# Mutating an antibody Fv against L-rhamnose mutarotase

The target is L-rhamnose mutarotase from Verminephrobacter eiseniae: MSTEKVAFRMFLIPGCAAEYQRRHAAIWPELSALLRAAGVSDYSIYLDQEHHVLFATLRRSRAHGMDALPAHPVMRRWWAHMADIMRYGTDGTPIVEPLPCMFHMD

The starting Fv, with heavy (HC) and light (LC) chains each numbered sequentially: VH: QVQLVQSGAEVKKPGASVKVSCKAFGYTFTFHLMHWVRQAPGQGLEWVGWINAIDGKTRYAQKFQGRVTMTRDTSISTAYMELSRLRSDDTAVYYCARFGHPSYYNLNHYWGQGTMVTVSS VL: DIQMTQSPSSVSASVGDRVTIACQASQSIRKYLNWYQQRPGKAPQLLIYKASNLQSGVPSRFSGSGSGTDFTLTINSLQPEDFATYYCQQGFYSPGTFGGGTKLEIK

A model of the two together, with the target as the first chain:
């Protein structure tokens, strides 16, 4: 099945790295299931501790359902759950900035 | 159809406390932050804080730390802001607001009608 | 904290005029800038989000531009209902900071 690799960055509130990691270690099973059903796999999040920037990479199917996630109750609950330790837009969702792929090697 | 309905105007003496309510209609209350913003007569908008309806966690502007308490009752979809040790310069309209929506679908920002709190000596 | 400086603090204009309102942040807020309109006795209403995106139901005579620290709201061909106070708000840093406002009055 055809997939594409996607990267983006998010922003962590300073001092919250341990809590961020703890919450993801306890990620809700229903959120994991939702992301997989949307075609997401190989999802990793890395932290630049100096600048408090989270770098994420993932693979998604080309027919992915990620654009429907903002309307899903589980996704909305997770975003509300994380709002105190990440930079969010005034809309109540995480600030996310897409990153272009500059190089890929199989 | 989203609507935020606030409690009525209050007149208080210096040193008292006030508790303003904000009842939410037309959306799943626990999915969003509730913000509180005030506006003194003839002045600009001033952010007071937010409460996360899902778990009750709060963040307050430093100016209000120690005097403001935000709570919510999920069974009636209602947020509360209590401000204690009132001073005359706390006289303002207090708004609750749900700031919506990002890039994934159409975003709507909703404000309550405002609650006038008058603190007079 | 982030300071948001709005200018002018007031402007007088006539129906049909073009008005530009500026907002400057003390450090980069990238594109995370909202514009609100507030009519007397009413709650603020969102006009523009993420610097340049028009909120649903807002007339196309409103537009926003800018990124980083310098932003503008432009109102083309003013209408009688446009006489109000306008606020910018940054949404990148907590707390979400408002500008001081610009009162648009009929000349």
């Amino acid at each position: 099945m055809s997939t594409e690799k996607v990267a983006f960055r998010m922003f962590l509130i300073p001092g919250c790295a341990a809590e961020y990691q703890r919450r993801h270690a306890a990620i809700w099973p229903e959120l994991s299931a939702l992301l997989r059903a949307a075609g997401v796999s190989d999802y990793s999040i890395y932290l630049d501790q100096e600048h408090h920037v989270l770098f994420a990479t993932l693979r998604r199917s080309r027919a992915h359902g990620m654009d429907a996630l903002p309307a899903h109750p589980v996704m909305r609950r997770w975003w509300a759950h994380m709002a105190d330790i990440m930079r969010y837009g005034t809309d109540g969702t995480p600030i996310v900035e897409p990153l272009p792929c500059m190089f890929h090697m199989d | 159809q989203v609507q935020l309905v606030q409690s009525g105007a209050e007149v208080k003496k210096p040193g008292a406390s006030v508790k303003v309510s904000c009842k939410a209609f037309g959306y799943t209350f626990t999915f969003h932050l509730m913000h509180w913003v005030r506006q003194a007569p003839g002045q600009g908008l001033e952010w007071v804080g937010w409460i996360n309806a899902i778990d009750g966690k709060t963040r307050y502007a430093q100016k209000f730390q120690g005097r403001v308490t935000m709570t919510r009752d999920t069974s009636i979809s209602t947020a509360y802001m209590e401000l204690s040790r009132l001073r005359s310069d706390d006289t303002a309209v207090y708004y609750c607001a749900r700031f919506g929506h990002p890039s994934y679908y159409n975003l709507n920002h909703y404000w309550g009608q405002g609650t006038m709190v008058t603190v007079s000596s | 904290d982030i300071q948001m400086t709005q200018s002018p603090s007031s402007v007088s204009a006539s129906v049909g005029d073009r008005v530009t309102i500026a907002c400057q942040a003390s450090q980069s807020i990238r594109k995370y800038l909202n514009w609100y309109q507030q009519r007397p006795g009413k709650a603020p209403q969102l006009l523009i989000y993420k610097a340049s995106n028009l909120q649903s139901g807002v007339p196309s005579r409103f537009s926003g531009s800018g990124s980083g620290t310098d932003f503008t709201l432009t109102i083309n061909s003013l209408q009688p209902e446009d006489f109000a106070t306008y606020y910018c708000q940054q949404g990148f840093y907590s707390p979400g900071t408002f500008g001081g406002g610009t009162k648009l009055e009929i000349k």

All structures and binding effects here are computed rather than measured, so they may be mistaken.

## HC Y105G

HC Tyr105, in CDR-H3, rests against target Pro70. Replacing it with glycine is predicted to be harmless, but brings no gain, so the starting design remains the parent. Gly105 makes no lasting contact, while HC His101 reaches Pro70 and HC Tyr104 hydrogen-bonds to the backbone of target Pro70 and Ala71. These neighbors may compensate for the missing ring.

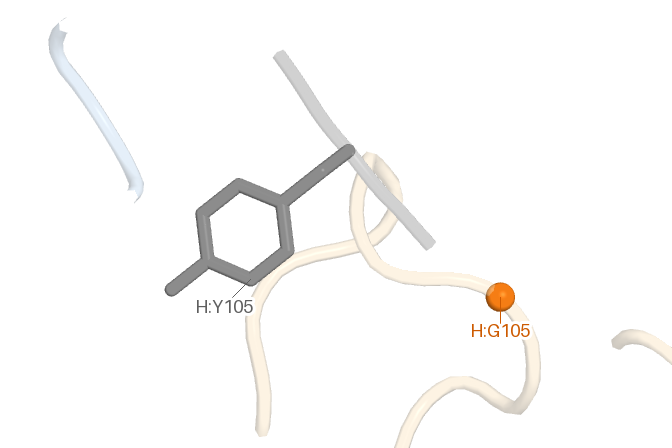
HC Y105G, with no target residue near enough to draw; close-ups show old side chains in gray, new ones in orange and target residues in blue. Throughout, dashed lines are the polar contacts of just the one model drawn; a bond that most other predictions lack is treated as absent in the text.

## LC R30Y

LC Arg30, in CDR-L1, touches target Phe11 and forms a salt bridge with Glu97, but sits near the target's positively charged Arg9. With tyrosine here, predicted binding is about the same, and the parent stays. Tyr30 keeps only the Phe11 contact, and the pose shifts. Losing an attraction and a repulsion together may roughly cancel out.

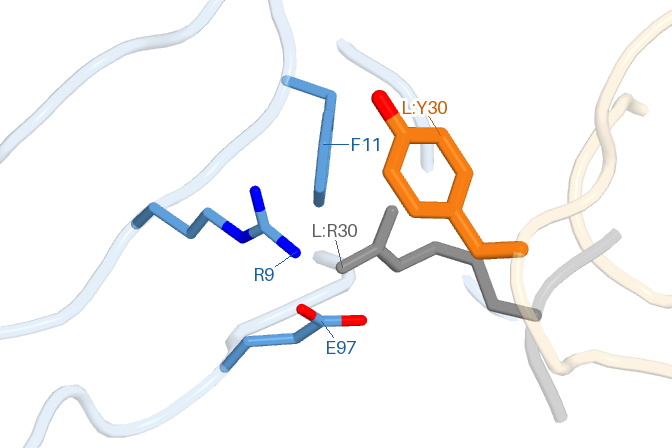
LC R30Y beside target Arg9, Phe11 and Glu97.

## LC F92M

LC Phe92, in CDR-L3, lies on a hydrophobic patch formed by target Phe11 and Ile95. Methionine is predicted to diminish binding. The model cannot place this variant confidently, but a flexible chain may cover the patch less well than a flat ring.

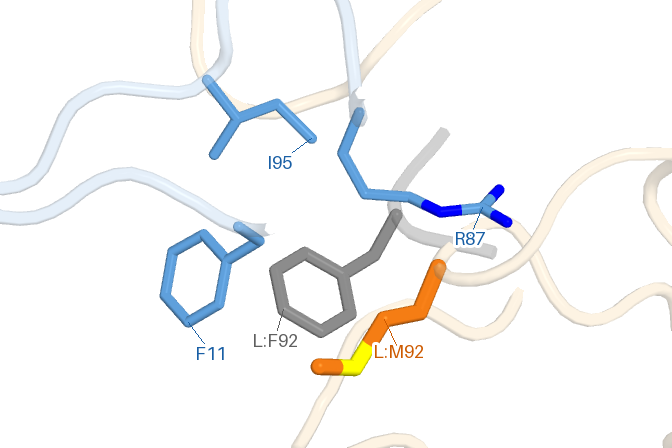
LC F92M with target Phe11, Arg87 and Ile95.

## HC N52A

HC Asn52, in CDR-H2, hydrogen-bonds to the backbone of target Ala80. The alanine variant is expected to be a weaker binder and is dropped. Its placement is uncertain, though a methyl side chain cannot make that bond, which is a plausible cause.

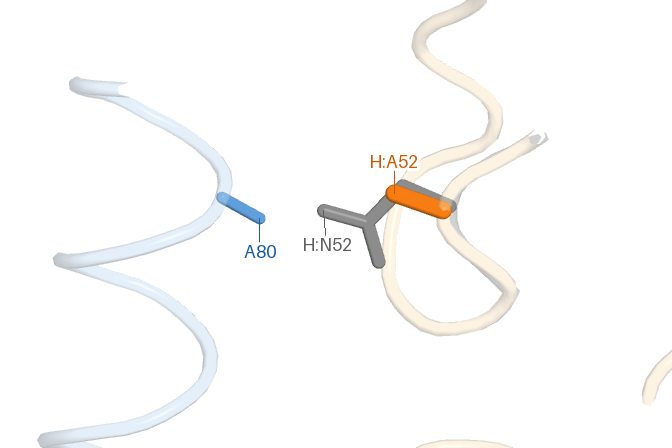
HC N52A near target Ala80.

## HC G100S

HC Gly100, in CDR-H3, shares a backbone-to-backbone hydrogen bond with target Asp91. With serine here, the Fv is far less likely to bind, by the model, and no reliable complex emerges. The loop may need glycine's small size or unusual backbone angles to approach so closely.

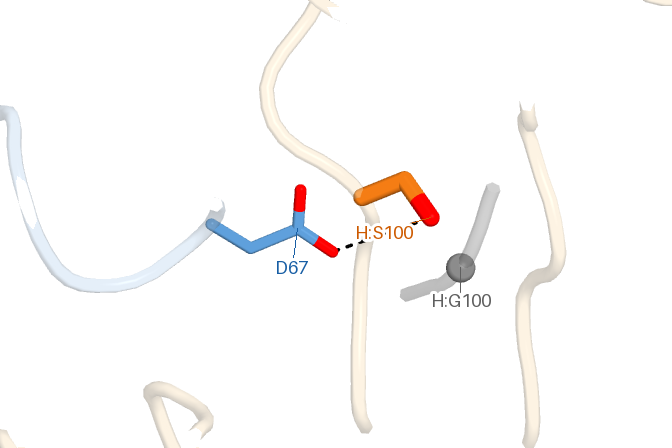
HC G100S with target Asp67.

## HC H32Y/I54L/Y105L

In the parent, HC His32 hydrogen-bonds to target Arg76, HC Ile54 leans on target Arg77 and Ala80, and HC Tyr105 meets target Pro70. Mutating all three leaves predicted binding essentially unchanged, and none is kept.

In a shifted pose, Tyr32 only grazes target Arg76 and Asp91, Leu54 retains Arg77, and Leu105 has no steady partner. New contacts, including a hydrogen bond from the HC Gly100 backbone to target Thr90, may offset the losses.

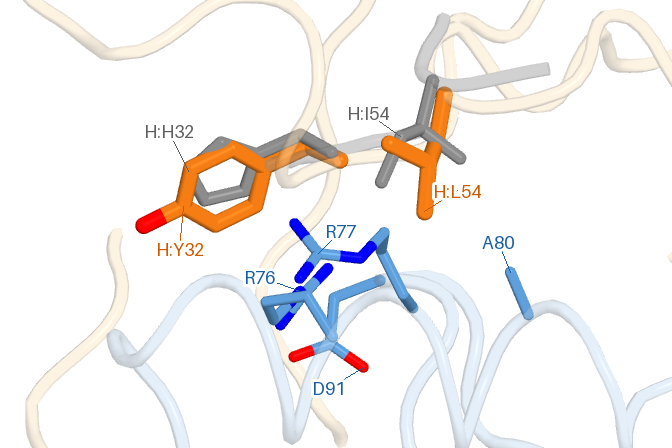
HC H32Y/I54L among target Arg76, Arg77, Ala80 and Asp91.

## HC I54W

Here HC Ile54, the CDR-H2 residue against target Arg77 and Ala80, becomes tryptophan. The mutation is predicted to be harmful. There is no trustworthy structure to inspect, but the indole may be too bulky to sit against this target helix.

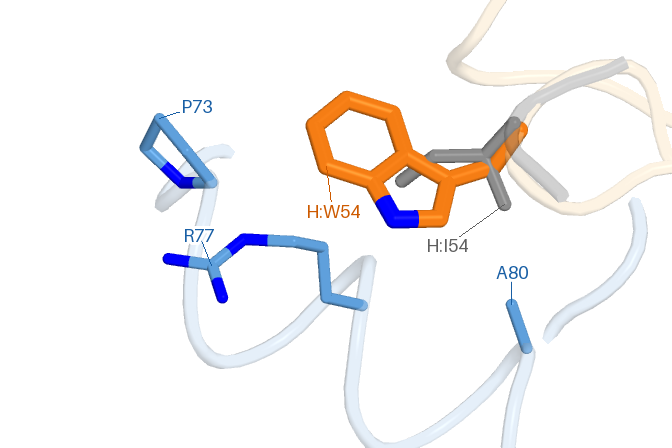
HC I54W with target Pro73, Arg77 and Ala80.

## HC K57R

HC Lys57, in CDR-H2, forms a salt bridge with target Asp84 and lies near the like charge of target Arg23. Arginine is predicted to diminish binding, and its contacts are unresolved. Since the charge is preserved, the broader shape of its tip may be the problem.

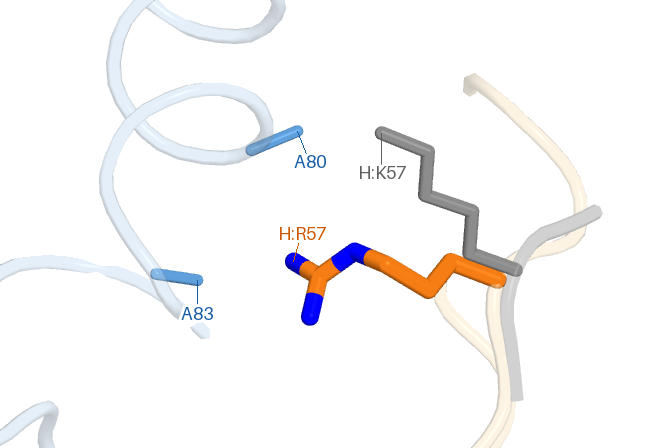
HC K57R near target Ala80 and Ala83.

## HC F31W

HC Phe31, in CDR-H1, nestles among target Pro73, Arg76 and Arg77. Enlarging it to tryptophan gives what is expected to be a weaker binder. The model settles on no clear arrangement; perhaps this helical surface lacks room for a second ring.

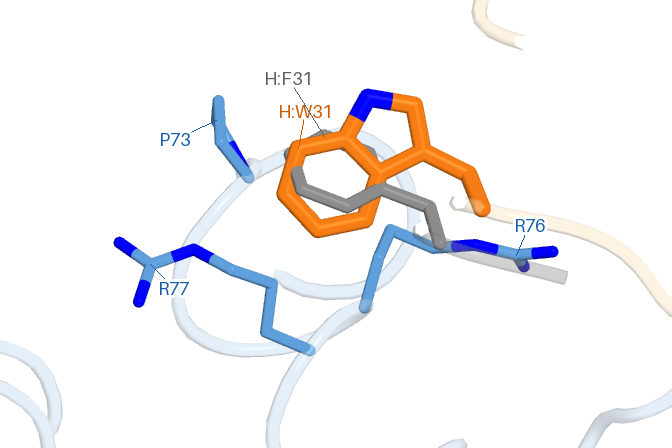
HC F31W beside target Pro73, Arg76 and Arg77.

## LC F92Y

This mutation adds a hydroxyl to LC Phe92, the ring on target Phe11 and Ile95. By the model, the variant is less likely to bind, and its pose is uncertain. Together with the methionine result, this suggests that the patch prefers a side chain both aromatic and nonpolar.

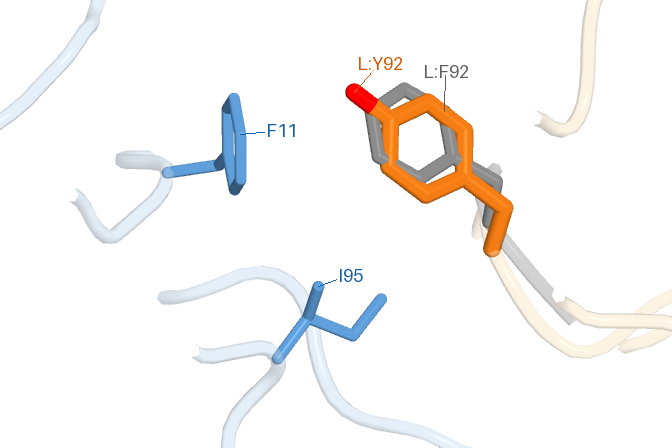
LC F92Y with target Phe11 and Ile95.

## HC I54Q

Glutamine puts a polar amide where HC Ile54 touches target Arg77 and Ala80. It is predicted to be harmful, with no dependable pose. Given that tryptophan also fares poorly and leucine is tolerated in combination, the site seems to suit a medium-sized aliphatic residue.

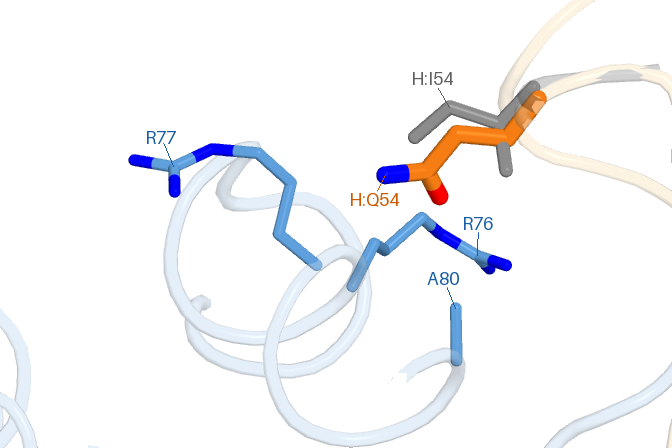
HC I54Q with target Arg76, Arg77 and Ala80.

## HC N52F with LC R30V/Y93A

This variant replaces HC Asn52, bonded to the target's Ala80 backbone; LC Arg30, against target Phe11 and Glu97; and LC Tyr93, against target Arg87. The combination is predicted to diminish binding and yields no convincing complex. It gives up a hydrogen-bonding amide, a charge and a ring at once, so no single mutation can be blamed.

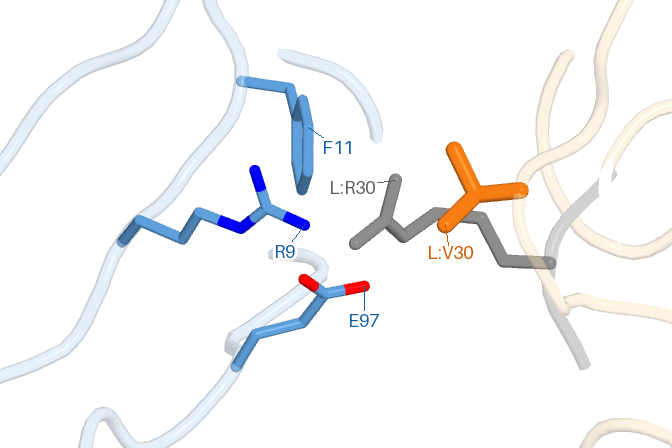
LC R30V near target Arg9, Phe11 and Glu97.

## HC G100Y

HC Gly100, whose backbone pairs with that of target Asp91, now becomes tyrosine. The variant is expected to be a weaker binder and cannot be positioned reliably. Both a small and a large replacement fare poorly, which points to a need for glycine itself.

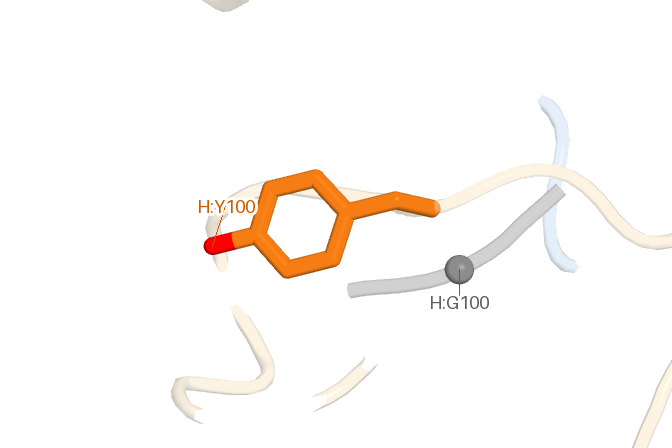
HC G100Y, with no target residue close enough to be shown.

## HC K57Q

Glutamine removes the charge that HC Lys57 offers target Asp84. This is predicted to be harmful, though with some doubt, and the starting design remains the parent. The new contacts are unclear. Considering arginine too, lysine's charge and slender shape may both matter.

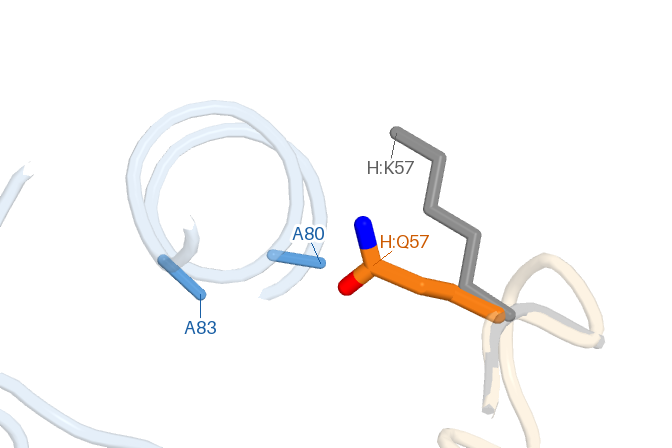
HC K57Q near target Ala80 and Ala83.

## HC S103Q

HC Ser103, in CDR-H3, has no consistent contact with the target. Lengthening it to glutamine is predicted to boost binding, and this variant becomes the parent.

Gln103 just brushes target Val96 and Pro98. Elsewhere, HC Phe31 gains target Ala71, HC Leu33 gains target Asp91, and HC Lys57 no longer sits near target Arg23. LC Asn34 loses its hydrogen bond to target Thr90, and LC Arg30 packs less against target Glu97. The benefit may come from this wider adjustment, since glutamine's own contacts hardly explain it.

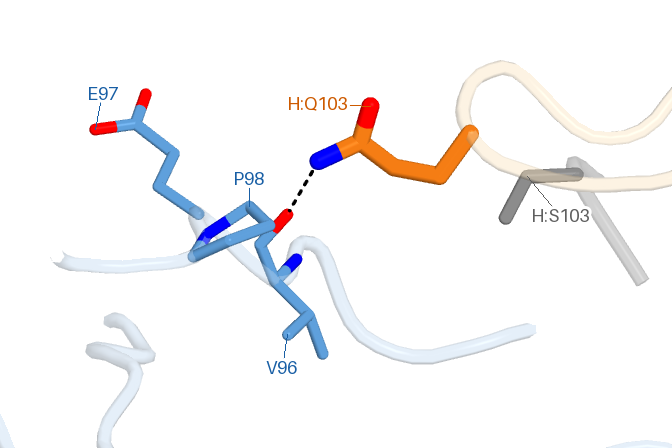
HC S103Q with target Val96, Glu97 and Pro98.

## HC F31L/L33W/Y104L

In the new parent, HC Phe31 touches target Ala71, Pro73 and Arg76, and HC Leu33, also in CDR-H1, meets target Asp91 and Gly92. HC Tyr104, in CDR-H3, only skims target Val96. The triple mutation is predicted to be helpful and is carried forward.

Leu31 keeps Pro73 and Arg76, along with its backbone hydrogen bond to Arg76. Trp33 lies against target Tyr88 and Gly92, and Leu104 reaches target Pro70. A broad indole may suit the target loop, where glycine leaves the backbone accessible, while leucine offers proline a nonpolar partner. Their separate contributions are unknown.

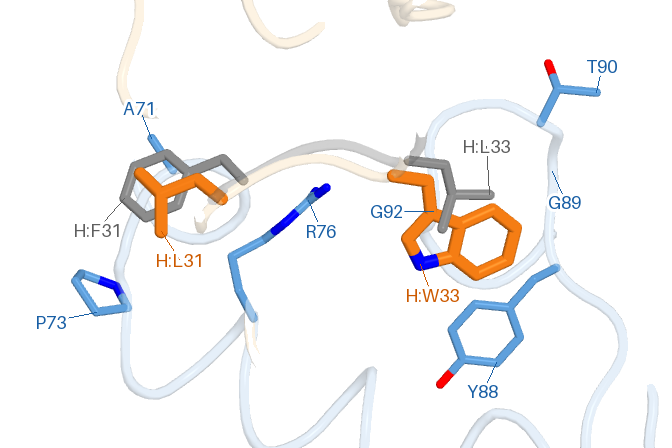
HC F31L/L33W among target Ala71, Pro73, Arg76, Tyr88, Gly89, Thr90 and Gly92.

## LC S94Q

LC Ser94, in CDR-L3, has no regular partner on the target. Glutamine is predicted to be harmless but no improvement, so the parent keeps serine. Gln94 does hydrogen-bond to the backbone of target Tyr88. That bond may only repay the cost of displacing water and ordering a flexible side chain.

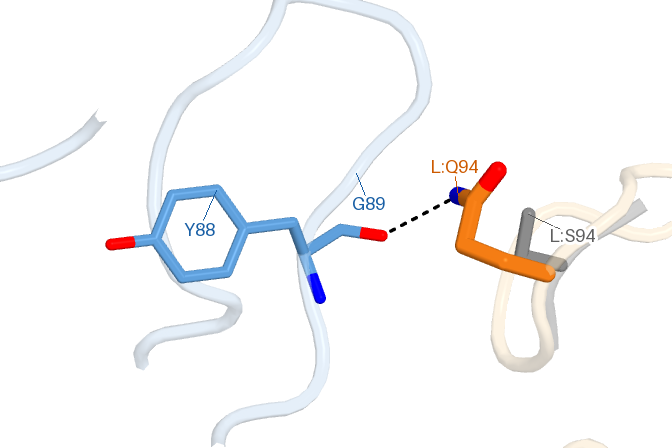
LC S94Q beside target Tyr88 and Gly89.

## HC H101S

HC His101, in CDR-H3, rests against target Asp91. The serine variant is expected to be a stronger binder and becomes the parent. Ser101 keeps that contact and adds a hydrogen bond to Asp91. A small hydroxyl is a good partner for a carboxylate and probably fits here more easily than an imidazole.

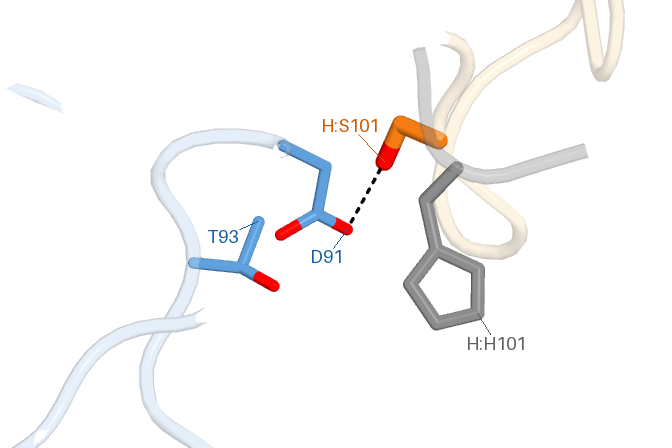
HC H101S with target Asp91 and Thr93.

## HC F31L/L33W/H101S/S103Q/Y104L

The best design carries these five HC mutations and the original LC: VH: QVQLVQSGAEVKKPGASVKVSCKAFGYTFTLHWMHWVRQAPGQGLEWVGWINAIDGKTRYAQKFQGRVTMTRDTSISTAYMELSRLRSDDTAVYYCARFGSPQLYNLNHYWGQGTMVTVSS VL: DIQMTQSPSSVSASVGDRVTIACQASQSIRKYLNWYQQRPGKAPQLLIYKASNLQSGVPSRFSGSGSGTDFTLTINSLQPEDFATYYCQQGFYSPGTFGGGTKLEIK

It is expected to be a far stronger binder than the starting Fv, although confidence in its modelled interface is only moderate.

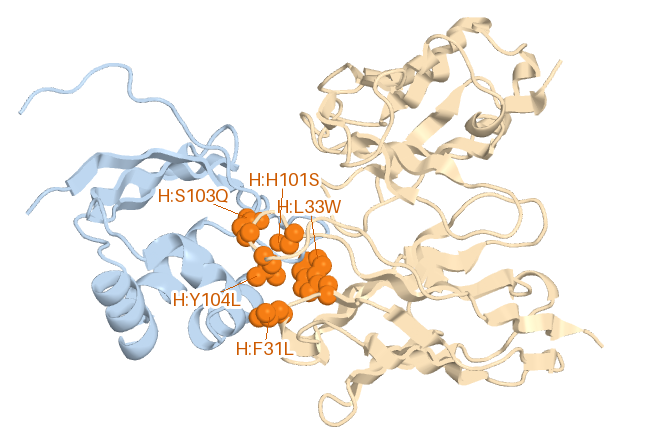
The final complex, with the target in pale blue, the binder in pale orange and the mutated side chains as orange spheres.

## What this target wants from a binder

The predictions favor a close fit around the target loop from Arg87 to Thr93. HC Trp33 covers target Tyr88 and Gly92, HC His35 and Phe99 hold target Thr90, and LC Tyr93 meets target Arg87. Polar side chains suit HC 101 and 103, where serine and glutamine hydrogen-bond to target Asp91 and Thr93 in the final model.

Along the helical stretch from target Pro70 to Ala80, they favor medium-sized aliphatic residues: HC Leu31, Ile54 and Leu104, though the leucines were only tried together with Trp33. Lysine is preferred at HC 57, where it ends up bonding to the target's Ala80 backbone. On the LC side, Phe92 supplies a nonpolar ring for target Phe11 and Ile95, while LC Tyr32 and the more replaceable Arg30 engage target Glu97.

The predictions argue against replacing HC Gly100, trimming HC Asn52 to alanine, putting tryptophan at HC 31 or 54, and adding polarity at HC 54 or LC 92.